# Reading an antibody interface, mutation by mutation

Our target was a bacterial cyclic-phosphate processing Receiver domain-containing protein: MKVYLDDERPTPDGWVSARWPEDVISLLKSGRVTHISLDHDLGDDKHGTGYDVLKWIEREVATASFDPPEISIHTSNVSARQKMQLAVSSIKRFTGK

Our starting antibody Fv, numbered sequentially along each chain, was: VH: QVQLQESGPGLVKPSETLSLTCTVSGFSISSYASHWVRQAPGKGLEWLGVIHSNGNAIYNTPFTSRLTISVDTSKNQFSLKLSSVTAADTAVYYCARLSSEDDSHWGQGTLVTVSS VL: EIVLTQSPDFQSVTPKEKVTITCRASQSVKSYLHWYQQKPDQSPKLLIKHASTLVSGIPSRFSGSGSGTDFTLTINSLEAEDAATYYCQQLYDVRTTFGQGTKLEIK

Structure prediction before any mutation:
Amino acid sequence: MKVYLDDERPTPDGWVSARWPEDVISLLKSGRVTHISLDHDLGDDKHGTGYDVLKWIEREVATASFDPPEISIHTSNVSARQKMQLAVSSIKRFTGK
Amino acid sequence: QVQLQESGPGLVKPSETLSLTCTVSGFSISSYASHWVRQAPGKGLEWLGVIHSNGNAIYNTPFTSRLTISVDTSKNQFSLKLSSVTAADTAVYYCARLSSEDDSHWGQGTLVTVSS
Amino acid sequence: EIVLTQSPDFQSVTPKEKVTITCRASQSVKSYLHWYQQKPDQSPKLLIKHASTLVSGIPSRFSGSGSGTDFTLTINSLEAEDAATYYCQQLYDVRTTFGQGTKLEIK
């Protein structure tokens, strides 16, 4: 399945909608997610951001040899995008994907 | 019964290479990343690095030039080599399965003394 | 690097007293903080995982609390066997780190 994390944008056809990082993480634990696309800003940074999903993936790769999905970033937040892209690169380099 | 056990020489001469092996049973190292941690006498715990079952490793920054961690999934073993040792490398060395979500598991530790 | 600072470094305590050990992280680790007990000549033993979850087989006098940057390990009614060094550990980041340790001794 393909998972789209956003609080405002309509979900693309063929993707599953997710509202918060924990919703994406729950789906990732199922082992059926092949693609994720992440916004950063979800309306309440104290509740969570798209970056939290990437940090979860990075930890699970490092502690449980988790096989990450294909990861895309669709946020318009420039500084968050840079931070998120570094995390994606770290995941790919560590797993060799 | 998850078990990890360190093995290797307990005495290493200065400037030589410290070499240890961790033998794992009760789980497959293909399913978990494998860690090395050390503890100098009377001091705290110091993380050395982690290796993924695919052979890719991340090292603690001070050790990047001297440390090599390797994995042999067919033997359910992973190993540590630390080059150019000094007395400051005298420590108990632990292999461990560390986790952010699950229980951690530690070997019994092996003392390695660096001395002339 | 995420630095964990424990307090106190050392405490001499009487049995049956309540003991509190704190751990402060230099940045948020959410709830990915673990507590270990280590006795002389032994490997570290996990007590509390994920800030507050008691590990199976650990006595209920141990508890953990906190999230983000400030964490507490509590021992209610200290037993003599609890004399040990206690470490916090974060694994929020791939590069895990440990606190400097808190040594508890029995008076």

Every structure and every shift in binding came from computation, and none was checked by experiment.

## The VH loops along the target backbone

We began with VH A33→S and H35→S. The alanine had rested against target A62 and T63, while the histidine only grazed A62. According to the structural model, the pair increased binding, and it became the current lead. VH S33 hydrogen-bonded to the backbone of target A62 and T63, and VH S35 made no lasting contact. A small hydroxyl plausibly suited that exposed backbone, though both mutations arrived together.

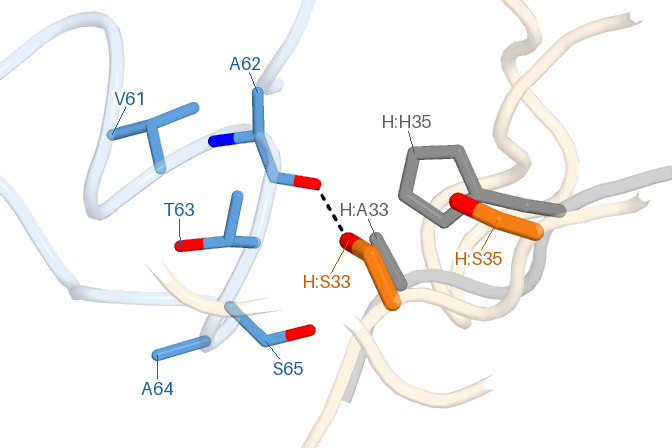
VH A33→S and H35→S beside target V61 to S65, with old side chains gray, new ones orange and target residues blue. These views use one predicted model apiece and draw its polar contacts as dashes; the text counts only contacts that most of the models share.

Next came VH S99→D, at a serine that brushed target T63. Were the binder to take it on, the predicted result would be a loss of binding. The aspartate gained no partner, and VH Y32 lost its contact with target A64. Perhaps an unpaired charge was costly here.

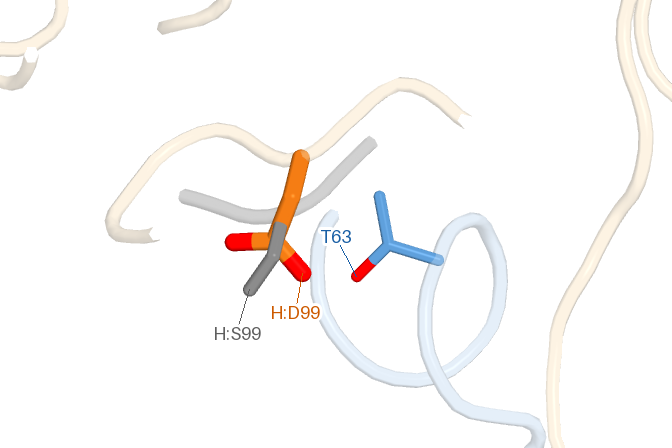
VH S99→D near target T63.

Round three was VH N54→S. The asparagine had hydrogen-bonded to the backbone of target F94 and T95. This variant's modelled binding outperformed the current lead, so it was carried forward. Serine kept only the F94 bond, but VH V50 now met target F94, and the VH Y32 backbone bonded to target S65. Although other hydrogen bonds disappeared, the shorter side chain may have let the loops settle better.

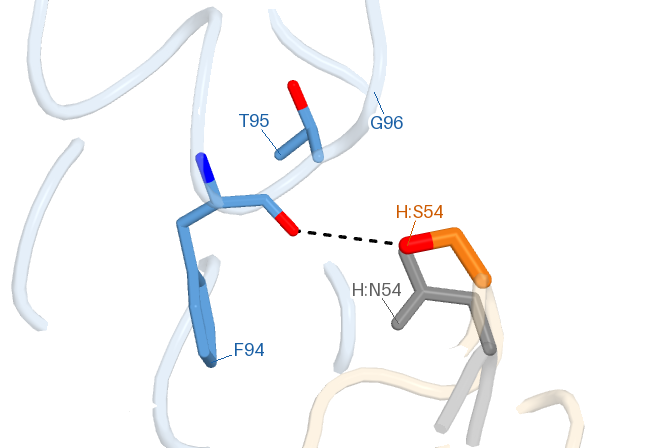
VH N54→S beside target F94, T95 and G96.

Then VH S35→H put histidine back where serine had no stable contact. Predicted recognition of the target was poorer than in the current lead. Yet the histidine gained a hydrogen bond to the target A62 backbone. VL D93 also came near the like-charged target E58, a possible cost, but the contacts gave no clear explanation.

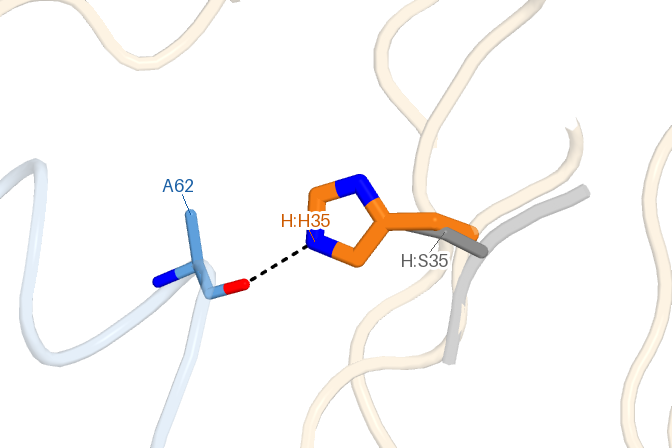
VH S35→H next to target A62.

## The CDR3 loops and the charged helix

Round five combined VH Y32→H, VH E101→R and VL Y92→L. VH Y32 had bonded through its backbone to target S65, VH E101 had paired with target K29 while lying near E60, and VL Y92 had leaned on target K55. The computed effect on binding was strongly negative. The arginine formed a salt bridge with target E60, but the K29, K55 and S65 interactions went, and VH S33 let go of target T63. One new charge pair apparently could not repay those losses.

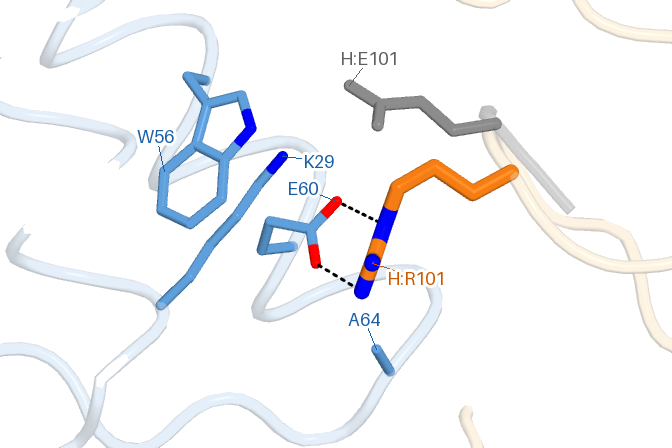
VH E101→R among target K29, W56, E60 and A64.

VL R95→P changed a residue with no persistent target contact. According to the model, it decreased binding sharply. Proline made no contact either, but its neighbor VL V94 came away from target E58 and A62. Proline restricts the backbone, so it probably reshaped the loop.

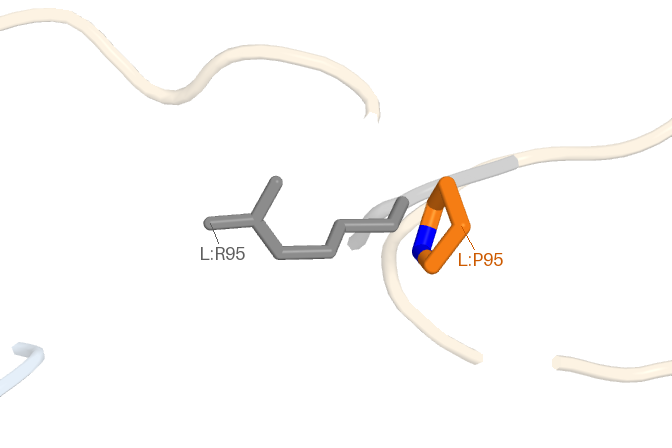
VL R95→P, with no target residue close enough to be drawn.

## Around target S65 and F94

Round seven paired VH H52→I with VH I58→W. The histidine had lain against target S65, F94 and T95, and the isoleucine against F94. Were the binder to adopt both, the expected result would be a large loss of binding. The model could not place this variant reliably, so crowding around F94 was only a guess.

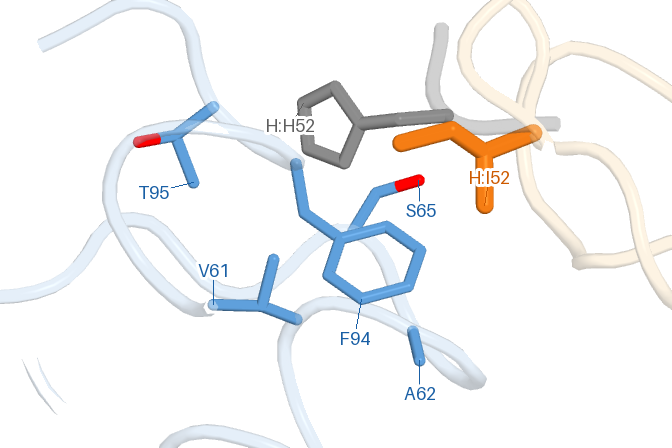
VH H52→I with target V61, A62, S65, F94 and T95.

Next were VH H52→Y, VH N56→Y and VL Y92→D. Both VH residues had touched target F94, and the VL tyrosine had touched target K55. The variant's predicted binding fell far short of the current lead. No dependable pose emerged; two added rings may have been too bulky, but the VL mutation could also have contributed.

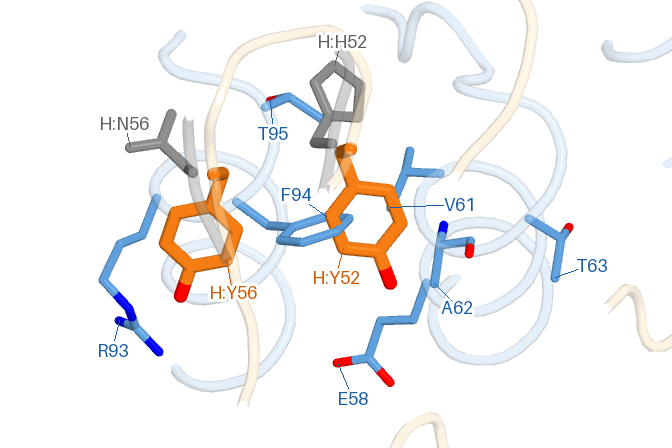
VH H52→Y and N56→Y, laid onto the earlier design's pose, near target V61, A62, F94 and T95.

Round nine brought VH S31→F, VH H52→M and VL D93→E. VH S31 had skimmed target A64 and S65, VH H52 had spanned S65, F94 and T95, and VL D93 had formed a salt bridge with target K55. Modelled recognition was much poorer than in the current lead. Phenylalanine added little, methionine shifted to target V61 and A62 while keeping F94, and glutamate kept the bridge but approached target E58. Either the altered packing or that repulsion might have mattered.

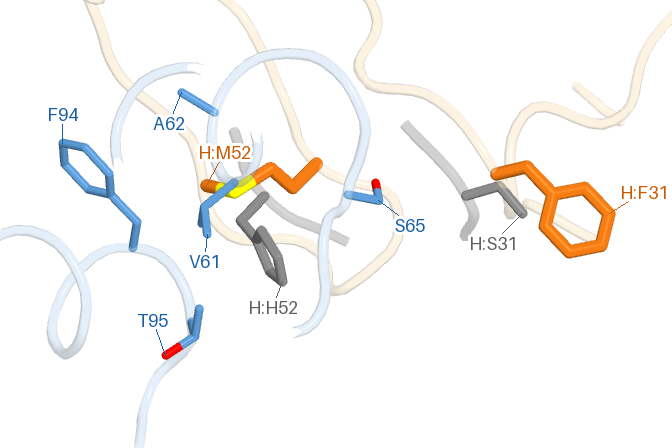
VH H52→M and S31→F with target V61, A62, S65, F94 and T95.

VH Y32→F and H52→A followed, changing the tyrosine whose backbone bonded to target S65 and that same histidine beside F94. The predicted effect was heavily negative, with no trustworthy pose to inspect. Larger and smaller replacements for VH H52 had now fared badly, suggesting that its compact polar ring fitted well, although none was tested alone.

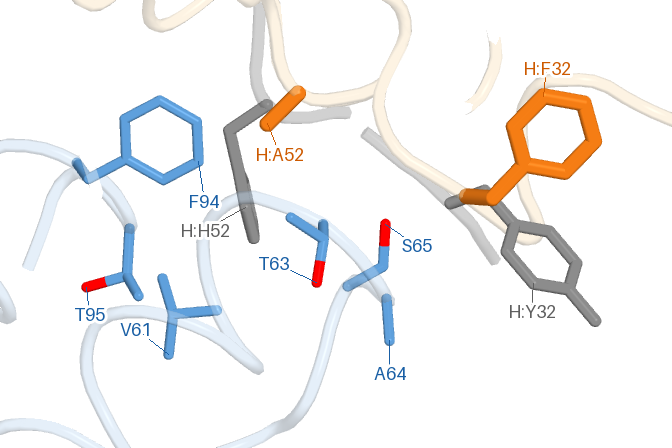
VH H52→A and Y32→F near target A64, S65, F94 and T95.

Round eleven made VH S33→N and S53→K. VH S33 had nestled against target A62 and T63, hydrogen-bonding with V61, T63 and S65, while VH S53 scarcely reached S65. According to the model, the pair decreased binding. Asparagine added hydrogen bonds, but lysine only grazed target S65 and D67, and VH Y32 and V50 lost their contacts. The extra bulk may have displaced these neighbors.

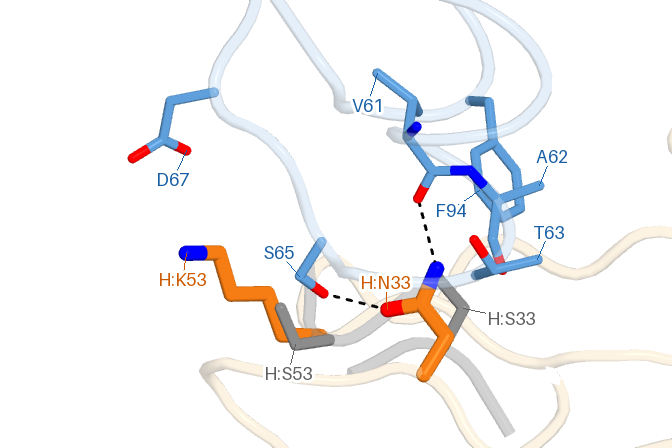
VH S33→N and S53→K near target V61, A62, T63, S65 and D67.

## From target K55 and R59 across to F94

VL Y92→D then appeared alone. The tyrosine had lain along target K55, with its backbone bonded to R59. Were the binder to carry this mutation, we would expect weaker binding. Aspartate formed salt bridges with both residues, but the bridges from VL K30 to target D52 and from VL D93 to target K55 broke, and VL K30 approached the like-charged target R59. The new charge seemingly disrupted an existing network.

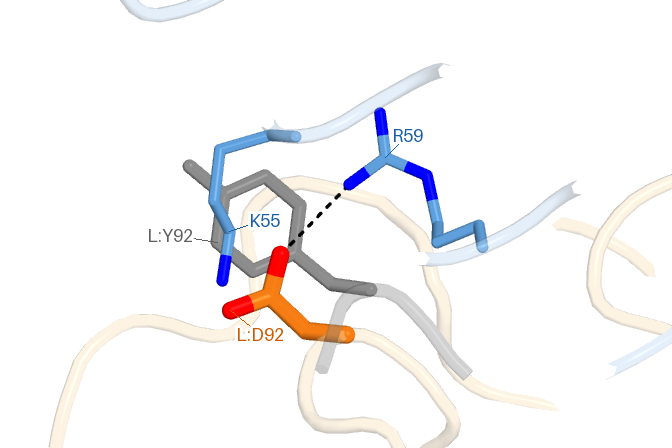
VL Y92→D beside target K55 and R59.

Round thirteen joined VH S53→N, VH S100→R and VL Y92→F. The old residues had, respectively, brushed target S65, touched R59 and leaned on K55. The variant's computed binding underperformed the current lead by a wide margin. Its placement was uncertain, though an arginine beside target R59 could well have been repelled.

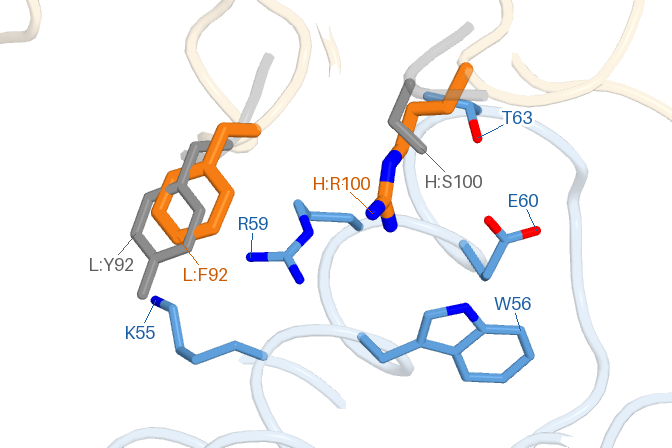
VH S100→R and VL Y92→F with target K55, W56, R59, E60 and T63.

Then came VH S31→A, I58→F and L98→D. The isoleucine had pressed against target F94, whereas the serine only skimmed A64 and S65, and the leucine T63. Predicted recognition was far poorer than in the current lead. Without a reliable pose, we could only suspect the larger ring, or the charge replacing a hydrophobic residue.

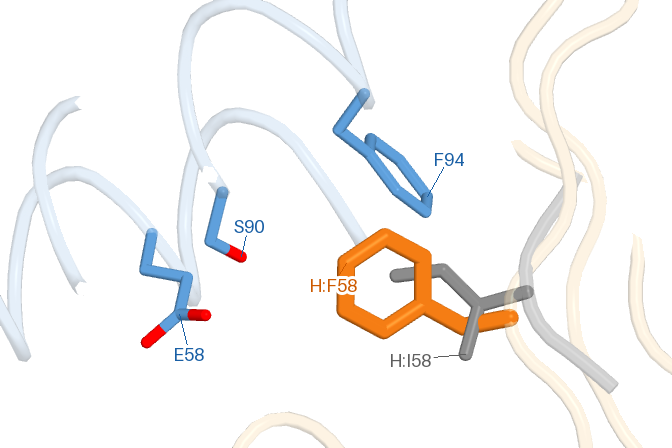
VH I58→F near target E58, S90 and F94.

Round fifteen paired VH V50→A with VH S54→Y. The valine had contacted target F94, and the serine had bonded to its backbone. The modelled effect on binding was severely negative, and no convincing complex emerged. Alanine may have left a gap, or tyrosine may have lacked room.

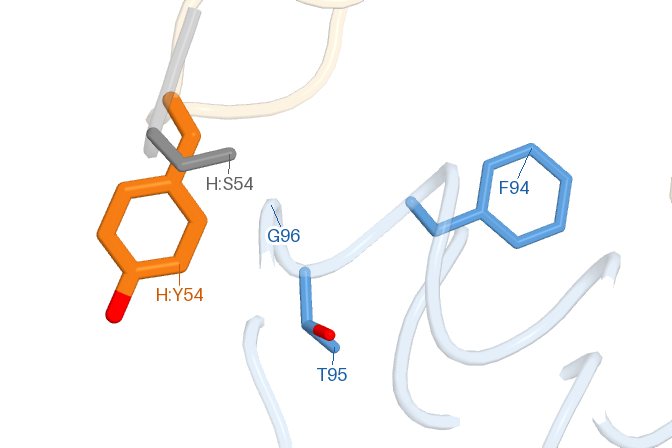
VH S54→Y beside target F94, T95 and G96.

Next were VH S35→H, VL L91→Y and VL D93→E. The serine had lacked a steady partner, the leucine had touched target T63, and the aspartate had paired with target K55. According to the structural model, the trio increased binding, and it became the current lead. VH H35 bonded to the target A62 backbone, VL Y91 lay against target R59, and VL E93 hardly reached K55. VH S54 and S100 gained hydrogen bonds to target T95 and E60, respectively. Aromatic rings pack well on arginine, a plausible benefit, but the tyrosine was never tested alone. Since VH S35→H by itself had hurt, its companions apparently offset or changed its effect.

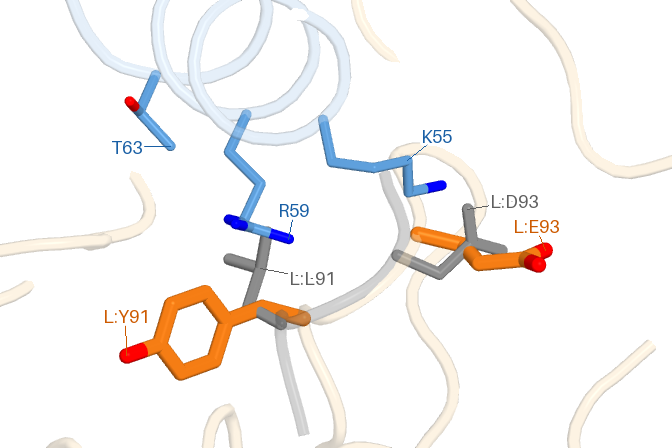
VL L91→Y and D93→E with target K55, R59 and T63.

Round seventeen made VH S33→D and VL V94→W. The serine had been hydrogen-bonded to target V61, T63 and S65, and the valine had sat against target E58 and A62. Were the binder to take on both, the predicted result would be a steep loss of binding. The pose was unresolved; a charge facing backbone carbonyls and a bulky ring against the helix were both plausible culprits.

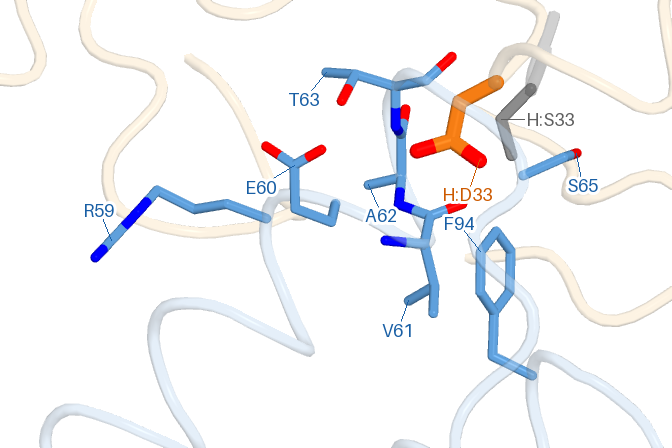
VH S33→D, laid onto the earlier design's pose, near target V61, A62, T63 and S65.

## What this target asked of a binder

The best design came from round sixteen, with a confidently modelled interface and predicted binding far better than at the start. It carried VH A33→S and N54→S with VL L91→Y and D93→E, while VH 35 had returned to histidine.

Its sequence was: VH: QVQLQESGPGLVKPSETLSLTCTVSGFSISSYSSHWVRQAPGKGLEWLGVIHSSGNAIYNTPFTSRLTISVDTSKNQFSLKLSSVTAADTAVYYCARLSSEDDSHWGQGTLVTVSS VL: EIVLTQSPDFQSVTPKEKVTITCRASQSVKSYLHWYQQKPDQSPKLLIKHASTLVSGIPSRFSGSGSGTDFTLTINSLEAEDAATYYCQQYYEVRTTFGQGTKLEIK

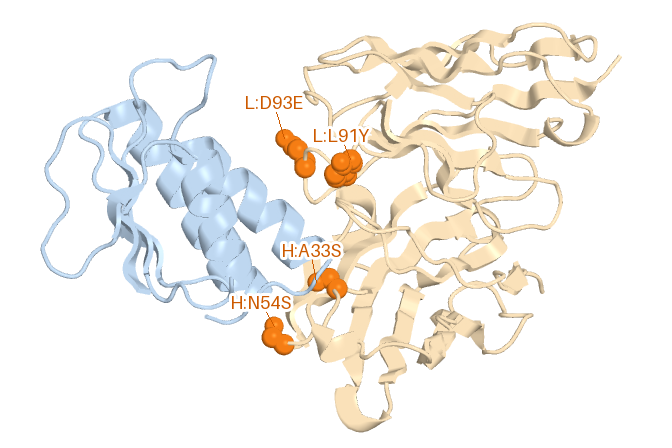
The whole final complex, with the target pale blue, the binder pale orange and side chains that differ from the start as orange spheres.

So what did the predictions favor? Along target V61 to S65, they favored a small, neutral hydrogen-bonding residue, serine, at VH 33. Around target F94, they favored serine at VH 54 and retaining histidine at VH 52, with modest aliphatic side chains at VH 50 and 58. On the charged helix, the preferred design set tyrosines at VL 32, 91 and 92 against target R59 and K55, and valine at VL 94 against E58 and A62. Salt bridges joined VL K30 to target D52 and VH E101 to target K29.

The predictions disfavored proline at VL 95, aspartate at VH 99 or VL 92, and combinations that added bulk around target F94 or at VH 33. Many of these preferences rested on grouped mutations and so remained tentative. Throughout, a new hydrogen bond or salt bridge was no guarantee of better predicted binding when neighboring contacts were lost.